Interviewer: The target is an Ig-like domain-containing protein from Neoptera: MLDDDAKYECQVSTGAQGQTGIRSHFAKLTVLVPPDPPKIIQGDYLVTTEDREIELECISYGGKPAAEITWIDGLGNVLSDGIENIVEKLSDGRRFTAKSILKLTPRKVHHNTTFTCQAQNTAERTHRSAKLKLEVSNV

The starting nanobody, numbered sequentially along the chain, is: EVQLVESGGGLVQTGDSLRLSCAASGSTEDPLLMAWFRQAPGKQRELVARVWNSGDTRYADFAKVRFTISRDTAKQTVYLQMSSLRPEDTAVYYCAVFLPGDFYWGQGTQVTVSS

A model of the two together, with the target as the first chain:
């Protein structure tokens, strides 16, 4: 499965009765691998204080191609700032681990909301996600 | 089956240092990530520090100055050097590893810091 990036030749033999031979053409087969469900390293719950920067780290293991990771805050916004994405090839030389680190400064509005890490690659029509509930307290 | 054994915990005084260690066994593969978590009484488990097999390290804010994570790949062992310990560091410290597909957890080692 994981080593199936190869060119294939299709040959059809019908016991040729005439002068016309059977042609074959190579087709490239690329096998895609969906990633495992993502995981947020900090778990599914975090207590923090307002106005102190935190980091959340999401891992998407084993995709081919590497998964794209999207962060959604507890208000439904797709986040774009404060994100560092890292892709590393696995030792099998074919699949990838995608890592995403979100740095954010919590506000009171984030209290008791859920942050979501979504991971998807082209091997799947849907995404998979990991969720973390954030509790924001006053100093 | 993967087994994680923590050691190095104990009772110490404020200002002391401790070194925790955790050996992974029962797997033919090196863990991709090794980490330390802690759980104080009545609180949720929290990440202290983690290190990837590449050597990349990250720390929780409370740990950035006083704690150092390291790993010995040949021994499949992760260490946490804790310095300038405070009563707030009192917790059960858990070792965790990420192997392909899942996280595995140790039983934990108690660290108690008295005033």
């Amino acid at each position: 499965m994981l080593d199936d990036d190869a060119k294939y030749e299709c040959q059809v033999s019908t016991g040729a009765q005439g002068q016309t031979g059977i042609r074959s053409h190579f087709a490239k087969l690329t096998v895609l691998v969906p990633p495992d469900p993502p995981k947020i390293i900090q778990g599914d719950y975090l207590v923090t204080t307002e106005d102190r920067e935190i980091e959340l780290e999401c891992i998407s293991y084993g995709g081919k191609p590497a998964a794209e990771i999207t962060w959604i805050d507890g208000l439904g916004n797709v986040l774009s700032d404060g994100i560092e994405n890292i892709v590393e090839k696995l030792s099998d030389g074919r699949r990838f681990t995608a890592k995403s680190i979100l740095k954010l400064t919590p506000r009171k509005v984030h209290h008791n909301t859920t942050f979501t890490c979504q991971a998807q690659n082209t091997a799947e029509r849907t995404h998979r996600s990991a969720k973390l509930k954030l509790e924001v307290s006053n100093v | 089956e993967v087994q994680l054994v923590e050691s190095g915990g104990g009772l110490v005084q404020t200002g002391d240092s401790l070194r925790l260690s955790c050996a992974a066994s029962g797997s033919t593969e090196d863990p991709l990530l090794m980490a330390w978590f802690r759980q104080a009484p009545g609180k949720q488990r929290e990440l202290v520090a983690r290190v990837w097999n590449s050597g990349d390290t990250r720390y929780a804010d409370f740990a950035k100055v006083r704690f150092t994570i390291s790993r010995d790949t040949a021994k499949q062992t992760v260490y946490l050097q804790m310095s300038s310990l405070r009563p707030e560091d009192t917790a059960v410290y858990y070792c965790a590893v990420f192997l392909p597909g899942d996280f595995y957890w140790g039983q934990g080692t108690q660290v108690t810091v008295s005033s």

Designer: All structures and effects on binding here are computed estimates, untested by experiment.

Interviewer: Tell me what Glu29Tyr/Arg58Leu does to affinity for the target.

Designer: It raises predicted affinity, and this variant becomes the current lead. In CDR2, Arg58 forms salt bridges with the target's Glu55 and Glu84 but sits near its like-charged Lys103. Leucine keeps contact with target Ile101 and rests against Glu55, perhaps gaining by shedding that repulsion. Position 29 in CDR1 makes no lasting contact either way, though neither replacement can be credited alone.

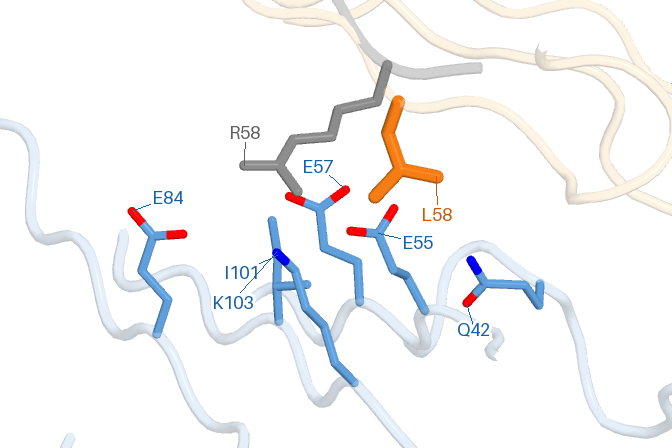
Arg58Leu, with the old side chain gray, the new one orange, and target residues including Glu55, Glu84, Ile101 and Lys103 blue. Each close-up shows one of several predicted models, with close polar atoms joined by dashes; the discussion ignores those that don't recur across predictions.

Interviewer: I'm tempted to drop Leu32Ile/Pro100Arg. Would that mean missing a better binder?

Designer: No, predicted binding is about the same, so the current lead stays. Ile32 in CDR1 lies against the target's Tyr61 as leucine does, while Arg100 in CDR3 only grazes that ring, where proline packs against it. Target Lys39 trades a salt bridge with the binder's Asp102 for a hydrogen bond to its Gly101 backbone.

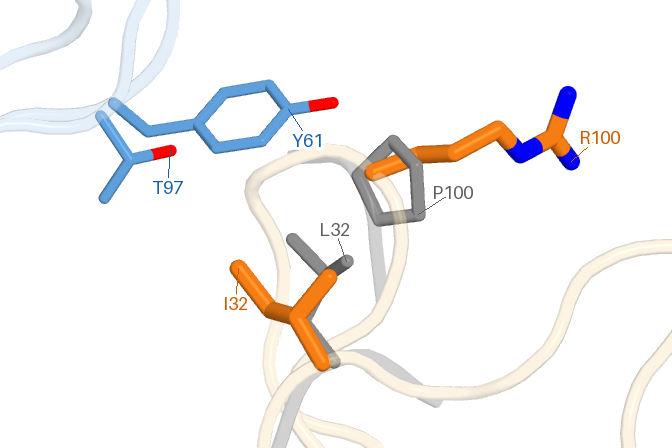
Leu32Ile/Pro100Arg with target Tyr61 and Thr97.

Interviewer: Should Phe98Val go into the affinity-maturation round?

Designer: No, it seems to undermine predicted binding severely. Phe98 in CDR3 lies against the target's Tyr61, and with valine no reliable binding pose emerges. The short side chain probably cannot fill the aromatic ring's space.

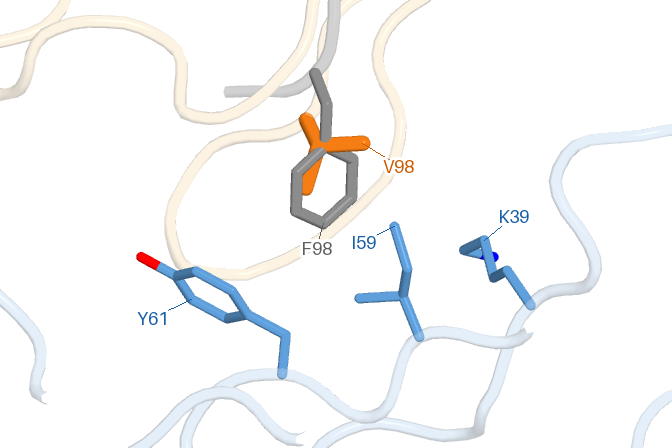
Phe98Val with target Lys39, Ile59 and Tyr61.

Interviewer: With Leu32Ile alone, does the binder attach better than before?

Designer: No, it is predicted to attach less well, so leucine stays. Leu32 touches target Tyr61, but isoleucine here loses steady contact. Branching nearer the backbone may make that ring harder to reach.

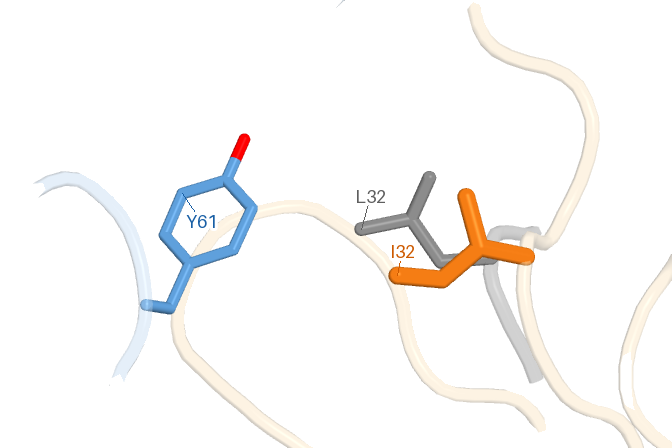
Leu32Ile with target Tyr61.

Interviewer: Evaluate the effect of Trp52Asp/Leu58Asn on affinity.

Designer: Predicted affinity falls sharply, and the pair is set aside. In the current lead, CDR2's Trp52 hydrogen-bonds to target Glu57 and covers Ile59 and Lys99, while Leu58 meets Glu55 and Ile101. The variant has no dependable pose. Lost nonpolar surface and an acid near Glu57 are plausible causes, but I can't separate the replacements.

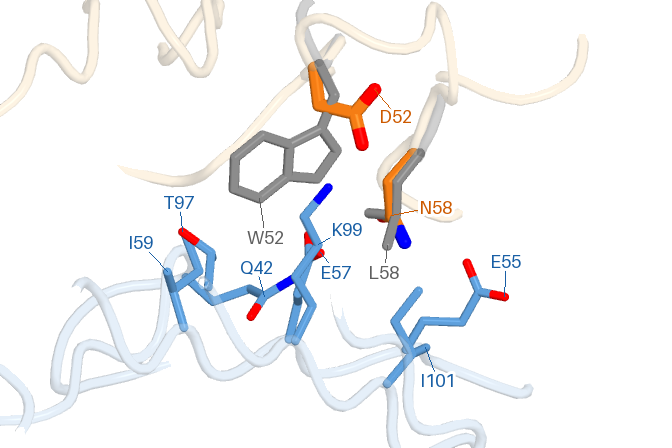
Trp52Asp/Leu58Asn laid onto the current lead's pose, with target Glu55, Glu57, Ile59, Lys99 and Ile101.

Interviewer: What does Gly101Ser do to affinity?

Designer: It leaves predicted affinity essentially unchanged, so glycine stays. Gly101 in CDR3 just brushes the target's Asp36, Lys39 and Tyr61. Serine sits against Asp36 and hydrogen-bonds to it, but an exposed bond like this may do little more than replace one to water.

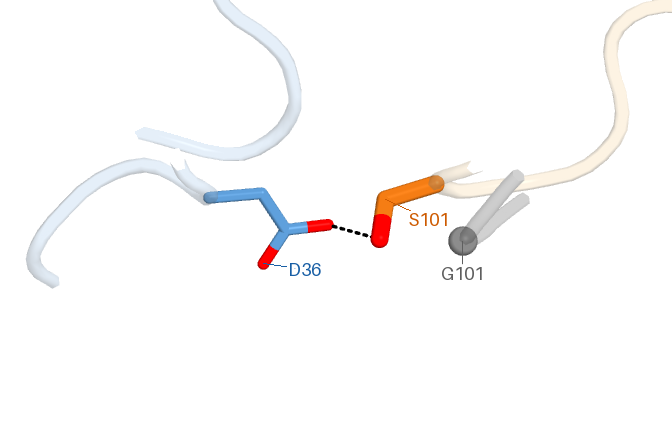
Gly101Ser with target Asp36.

Interviewer: Would I miss a better binder by dropping Pro100Arg on its own?

Designer: Yes, keep it; it is predicted to bind better and becomes the current lead. Arginine gives up most of proline's contact with target Tyr61, and the binder's Asp102 loses its salt bridge to target Lys39. In exchange, the Gly101 backbone hydrogen-bonds to Lys39, and Trp52 settles against target Glu57. Removing the rigid proline may let the loop sit better. The earlier tie could reflect Leu32Ile cancelling this gain.

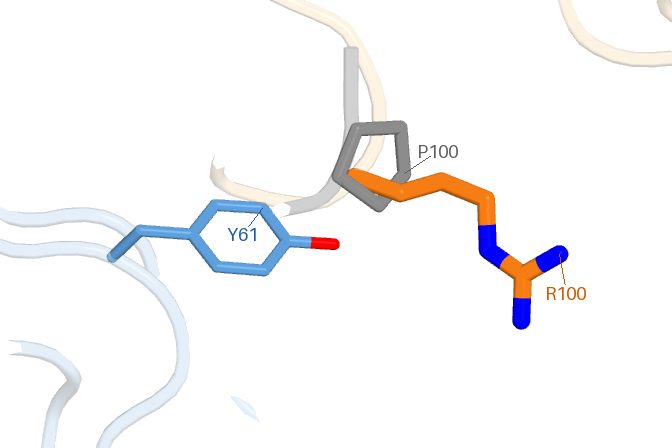
Pro100Arg with target Tyr61.

Interviewer: Does Leu58Ile belong in the maturation round?

Designer: No, modelled binding is far weaker. Leucine here rests on the target's Glu55, whereas isoleucine touches its Ile101 instead, and the binder's Trp52 stops packing against target Glu57. The two side chains are equally large and nonpolar, so shape seems to matter.

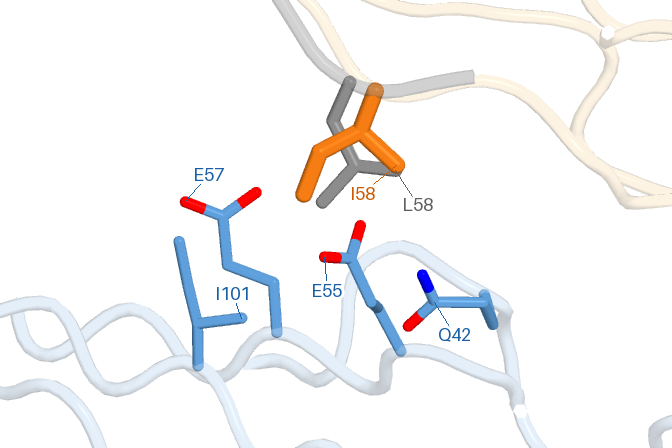
Leu58Ile with target Glu55, Glu57 and Ile101.

Interviewer: With Arg100 now in place, does Gly101Ser make the binder attach better?

Designer: No, it is expected to attach less well, so glycine stays. Serine hydrogen-bonds to target Asp36 again, and both it and Arg100 lean on target Tyr61. However, the backbone bond to target Lys39 disappears, as does Trp52's packing on target Glu57. A previously neutral replacement now costs something, probably because it undoes the arrangement that came with Arg100.

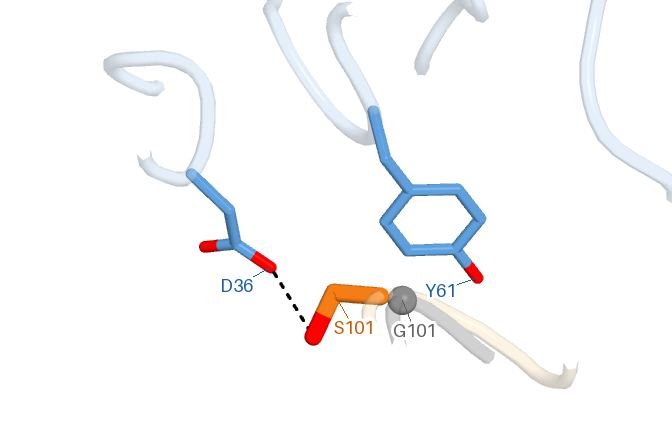
Gly101Ser with target Asp36 and Tyr61.

Interviewer: How do you assess Arg100Trp/Gly101Tyr?

Designer: Predicted affinity decreases steeply, and the current lead stands. Arg100 only skims target Tyr61, and Gly101 binds target Lys39 through its backbone. With both replaced, no convincing pose is found. Adjacent bulky rings may crowd the loop, though either could be responsible.

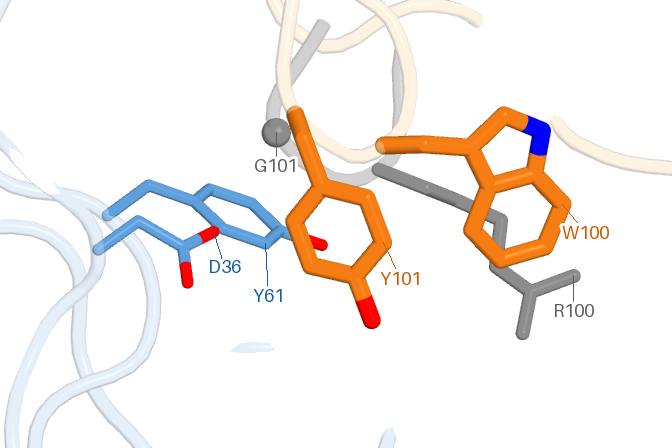
Arg100Trp/Gly101Tyr with target Asp36 and Tyr61.

Interviewer: Tell me what Gly101Leu alone does to affinity.

Designer: It lowers predicted affinity greatly, so it isn't kept. Glycine's backbone bond to target Lys39 gives way to a complex that can't be placed reliably. This suggests the position has little room, or needs a backbone shape that glycine adopts most easily.

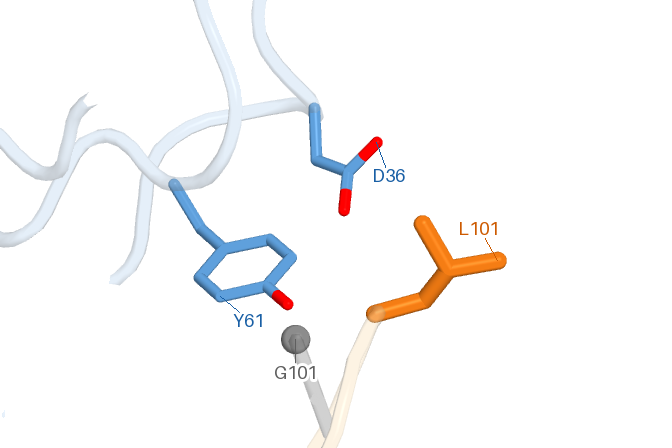
Gly101Leu with target Asp36 and Tyr61.

Interviewer: If I drop Asp56Ser, do I miss a better binder?

Designer: Yes, it is predicted to bind better and becomes the current lead. Neither residue at this CDR2 position makes steady contact with the target, so contacts don't explain the gain. Removing a negative charge from a loop facing the target's Glu55 and Glu57 might help, but that is conjecture.

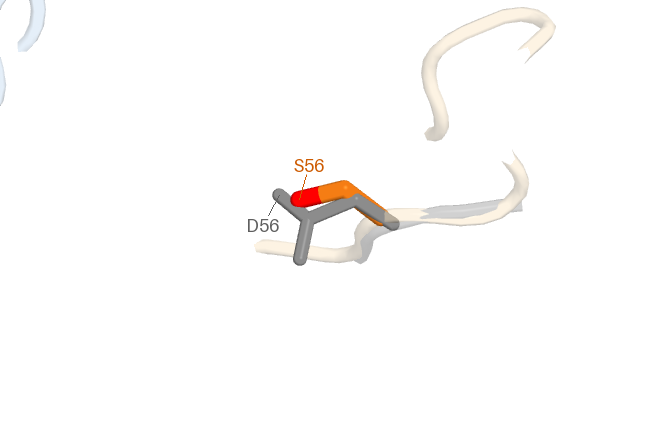
Asp56Ser, with no target residue close enough to be drawn.

Interviewer: Should Trp52Arg/Arg100Val go forward?

Designer: No, it appears to weaken modelled binding drastically. Arg52 forms a salt bridge with target Glu57, but loses tryptophan's packing on Glu57, Ile59 and Lys99 and brings a like charge near Lys99. Val100, like arginine, hardly meets target Tyr61. Target Lys39 switches from the binder's Gly101 back to Asp102, while the binder's Leu33 and Leu58 lose touch with target Ile41 and Ile101, respectively. Losing tryptophan is a likely cause, though valine may contribute.

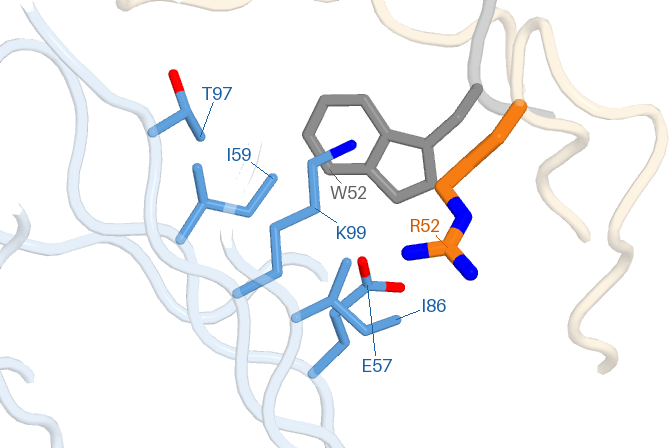
Trp52Arg with target Glu57, Ile59 and Lys99.

Interviewer: Does the binder attach better after Leu58Lys?

Designer: No, it is predicted to attach far less well, so leucine stays. Lysine forms a salt bridge with target Glu55 but gives up leucine's packing on Glu55 and Ile101. Even new contacts from the binder's Phe98 and Asp102 to target Lys39 don't compensate. A close nonpolar fit seems worth more here than a charge pair.

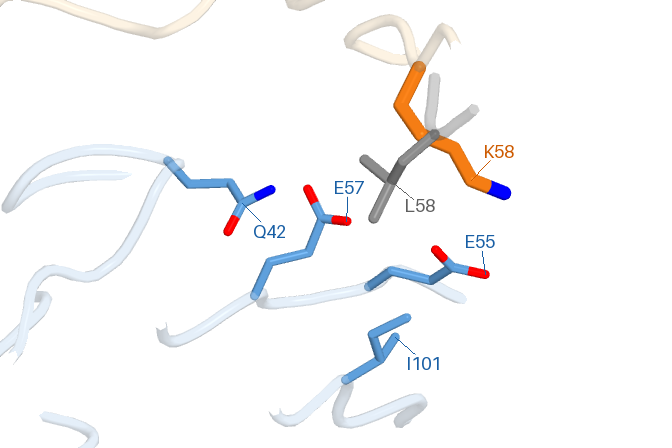
Leu58Lys with target Glu55, Glu57 and Ile101.

Interviewer: Evaluate Trp52Gln/Gly101Ile.

Designer: Computed affinity drops heavily, and the pair is discarded. It alters both the tryptophan covering target Glu57, Ile59 and Lys99 and the glycine bonded to target Lys39, leaving no trustworthy pose. Glutamine can hydrogen-bond but lacks the broad ring, and isoleucine may crowd CDR3. Either could explain the loss.

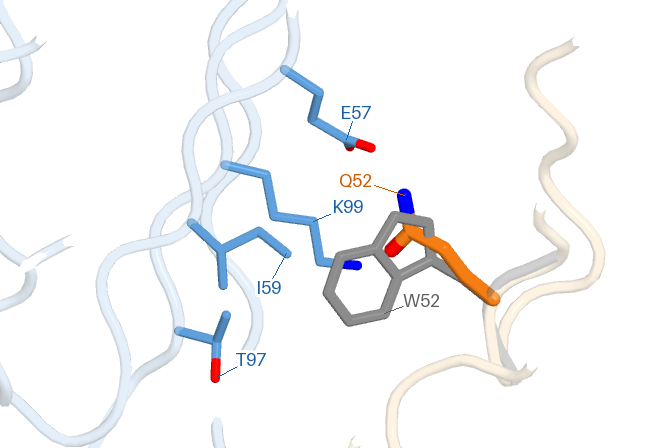
Trp52Gln laid onto the current lead's pose, with target Glu57, Ile59 and Lys99.

Interviewer: What does Gly101Asp do to affinity?

Designer: It lowers predicted affinity markedly, so glycine stays. The backbone bond to target Lys39 goes, and aspartate makes only glancing contact with the target's Asp36, Lys39 and Tyr61. Arg100 packs on Tyr61 and hydrogen-bonds to it through the backbone, but nears the target's like-charged Arg95. The binder's Leu33 also loses target Ile41. Again, a side chain at 101 seems to displace the loop.

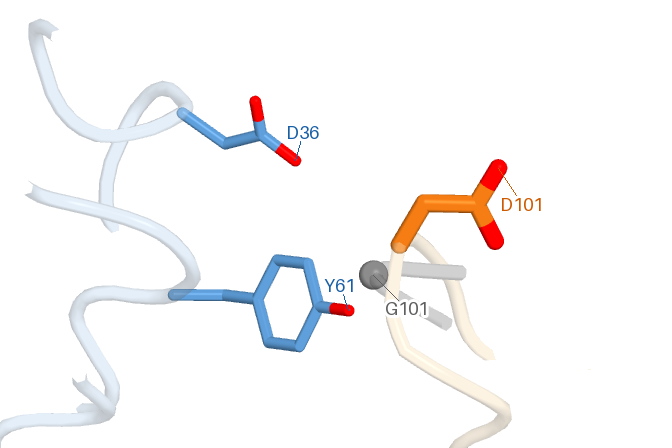
Gly101Asp with target Asp36 and Tyr61.

Interviewer: Which design comes out best overall?

Designer: The one carrying Glu29Tyr/Asp56Ser/Arg58Leu/Pro100Arg, with a confidently modelled interface and far better predicted binding than the start: EVQLVESGGGLVQTGDSLRLSCAASGSTYDPLLMAWFRQAPGKQRELVARVWNSGSTLYADFAKVRFTISRDTAKQTVYLQMSSLRPEDTAVYYCAVFLRGDFYWGQGTQVTVSS

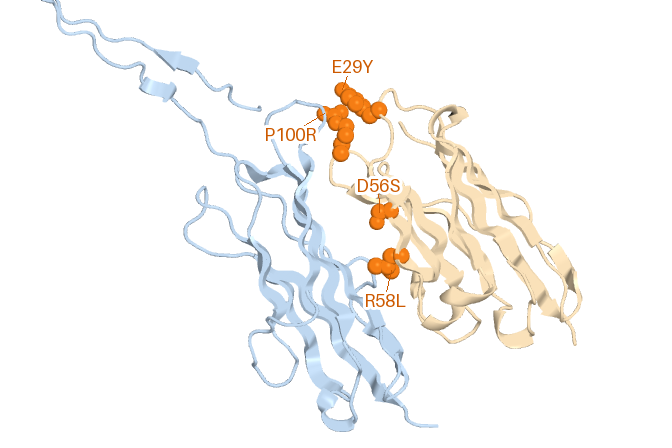
The whole final complex, with the target pale blue, the binder pale orange, and side chains that differ from the start as orange spheres.

Interviewer: What does this target want from a binder?

Designer: The predictions favor close packing across its strands. That means a broad aromatic at binder position 52, where tryptophan covers target Ile59 and Lys99 and hydrogen-bonds to Glu57. They also favor Phe98 against target Ile59 and Tyr61, Leu32 against Tyr61, and Leu58 against Glu55 and Ile101. In CDR3 they prefer arginine to proline at 100, beside a glycine whose backbone reaches target Lys39. Serine beats aspartate at 56 without a direct contact, and Tyr29's own contribution is unknown.

Other binder contacts are present but never varied. Leu33, Leu47, Arg50 and Phe103 gather around target Ile41, and Gln44 meets target Tyr45. Arg50 and Asp61 form salt bridges with target Glu57 and Arg52, respectively.

The predictions argue against shrinking the aromatics at 52 and 98, swapping leucine for isoleucine at 32 or 58, adding a side chain at 101 beside Arg100, and trading good packing for a salt bridge.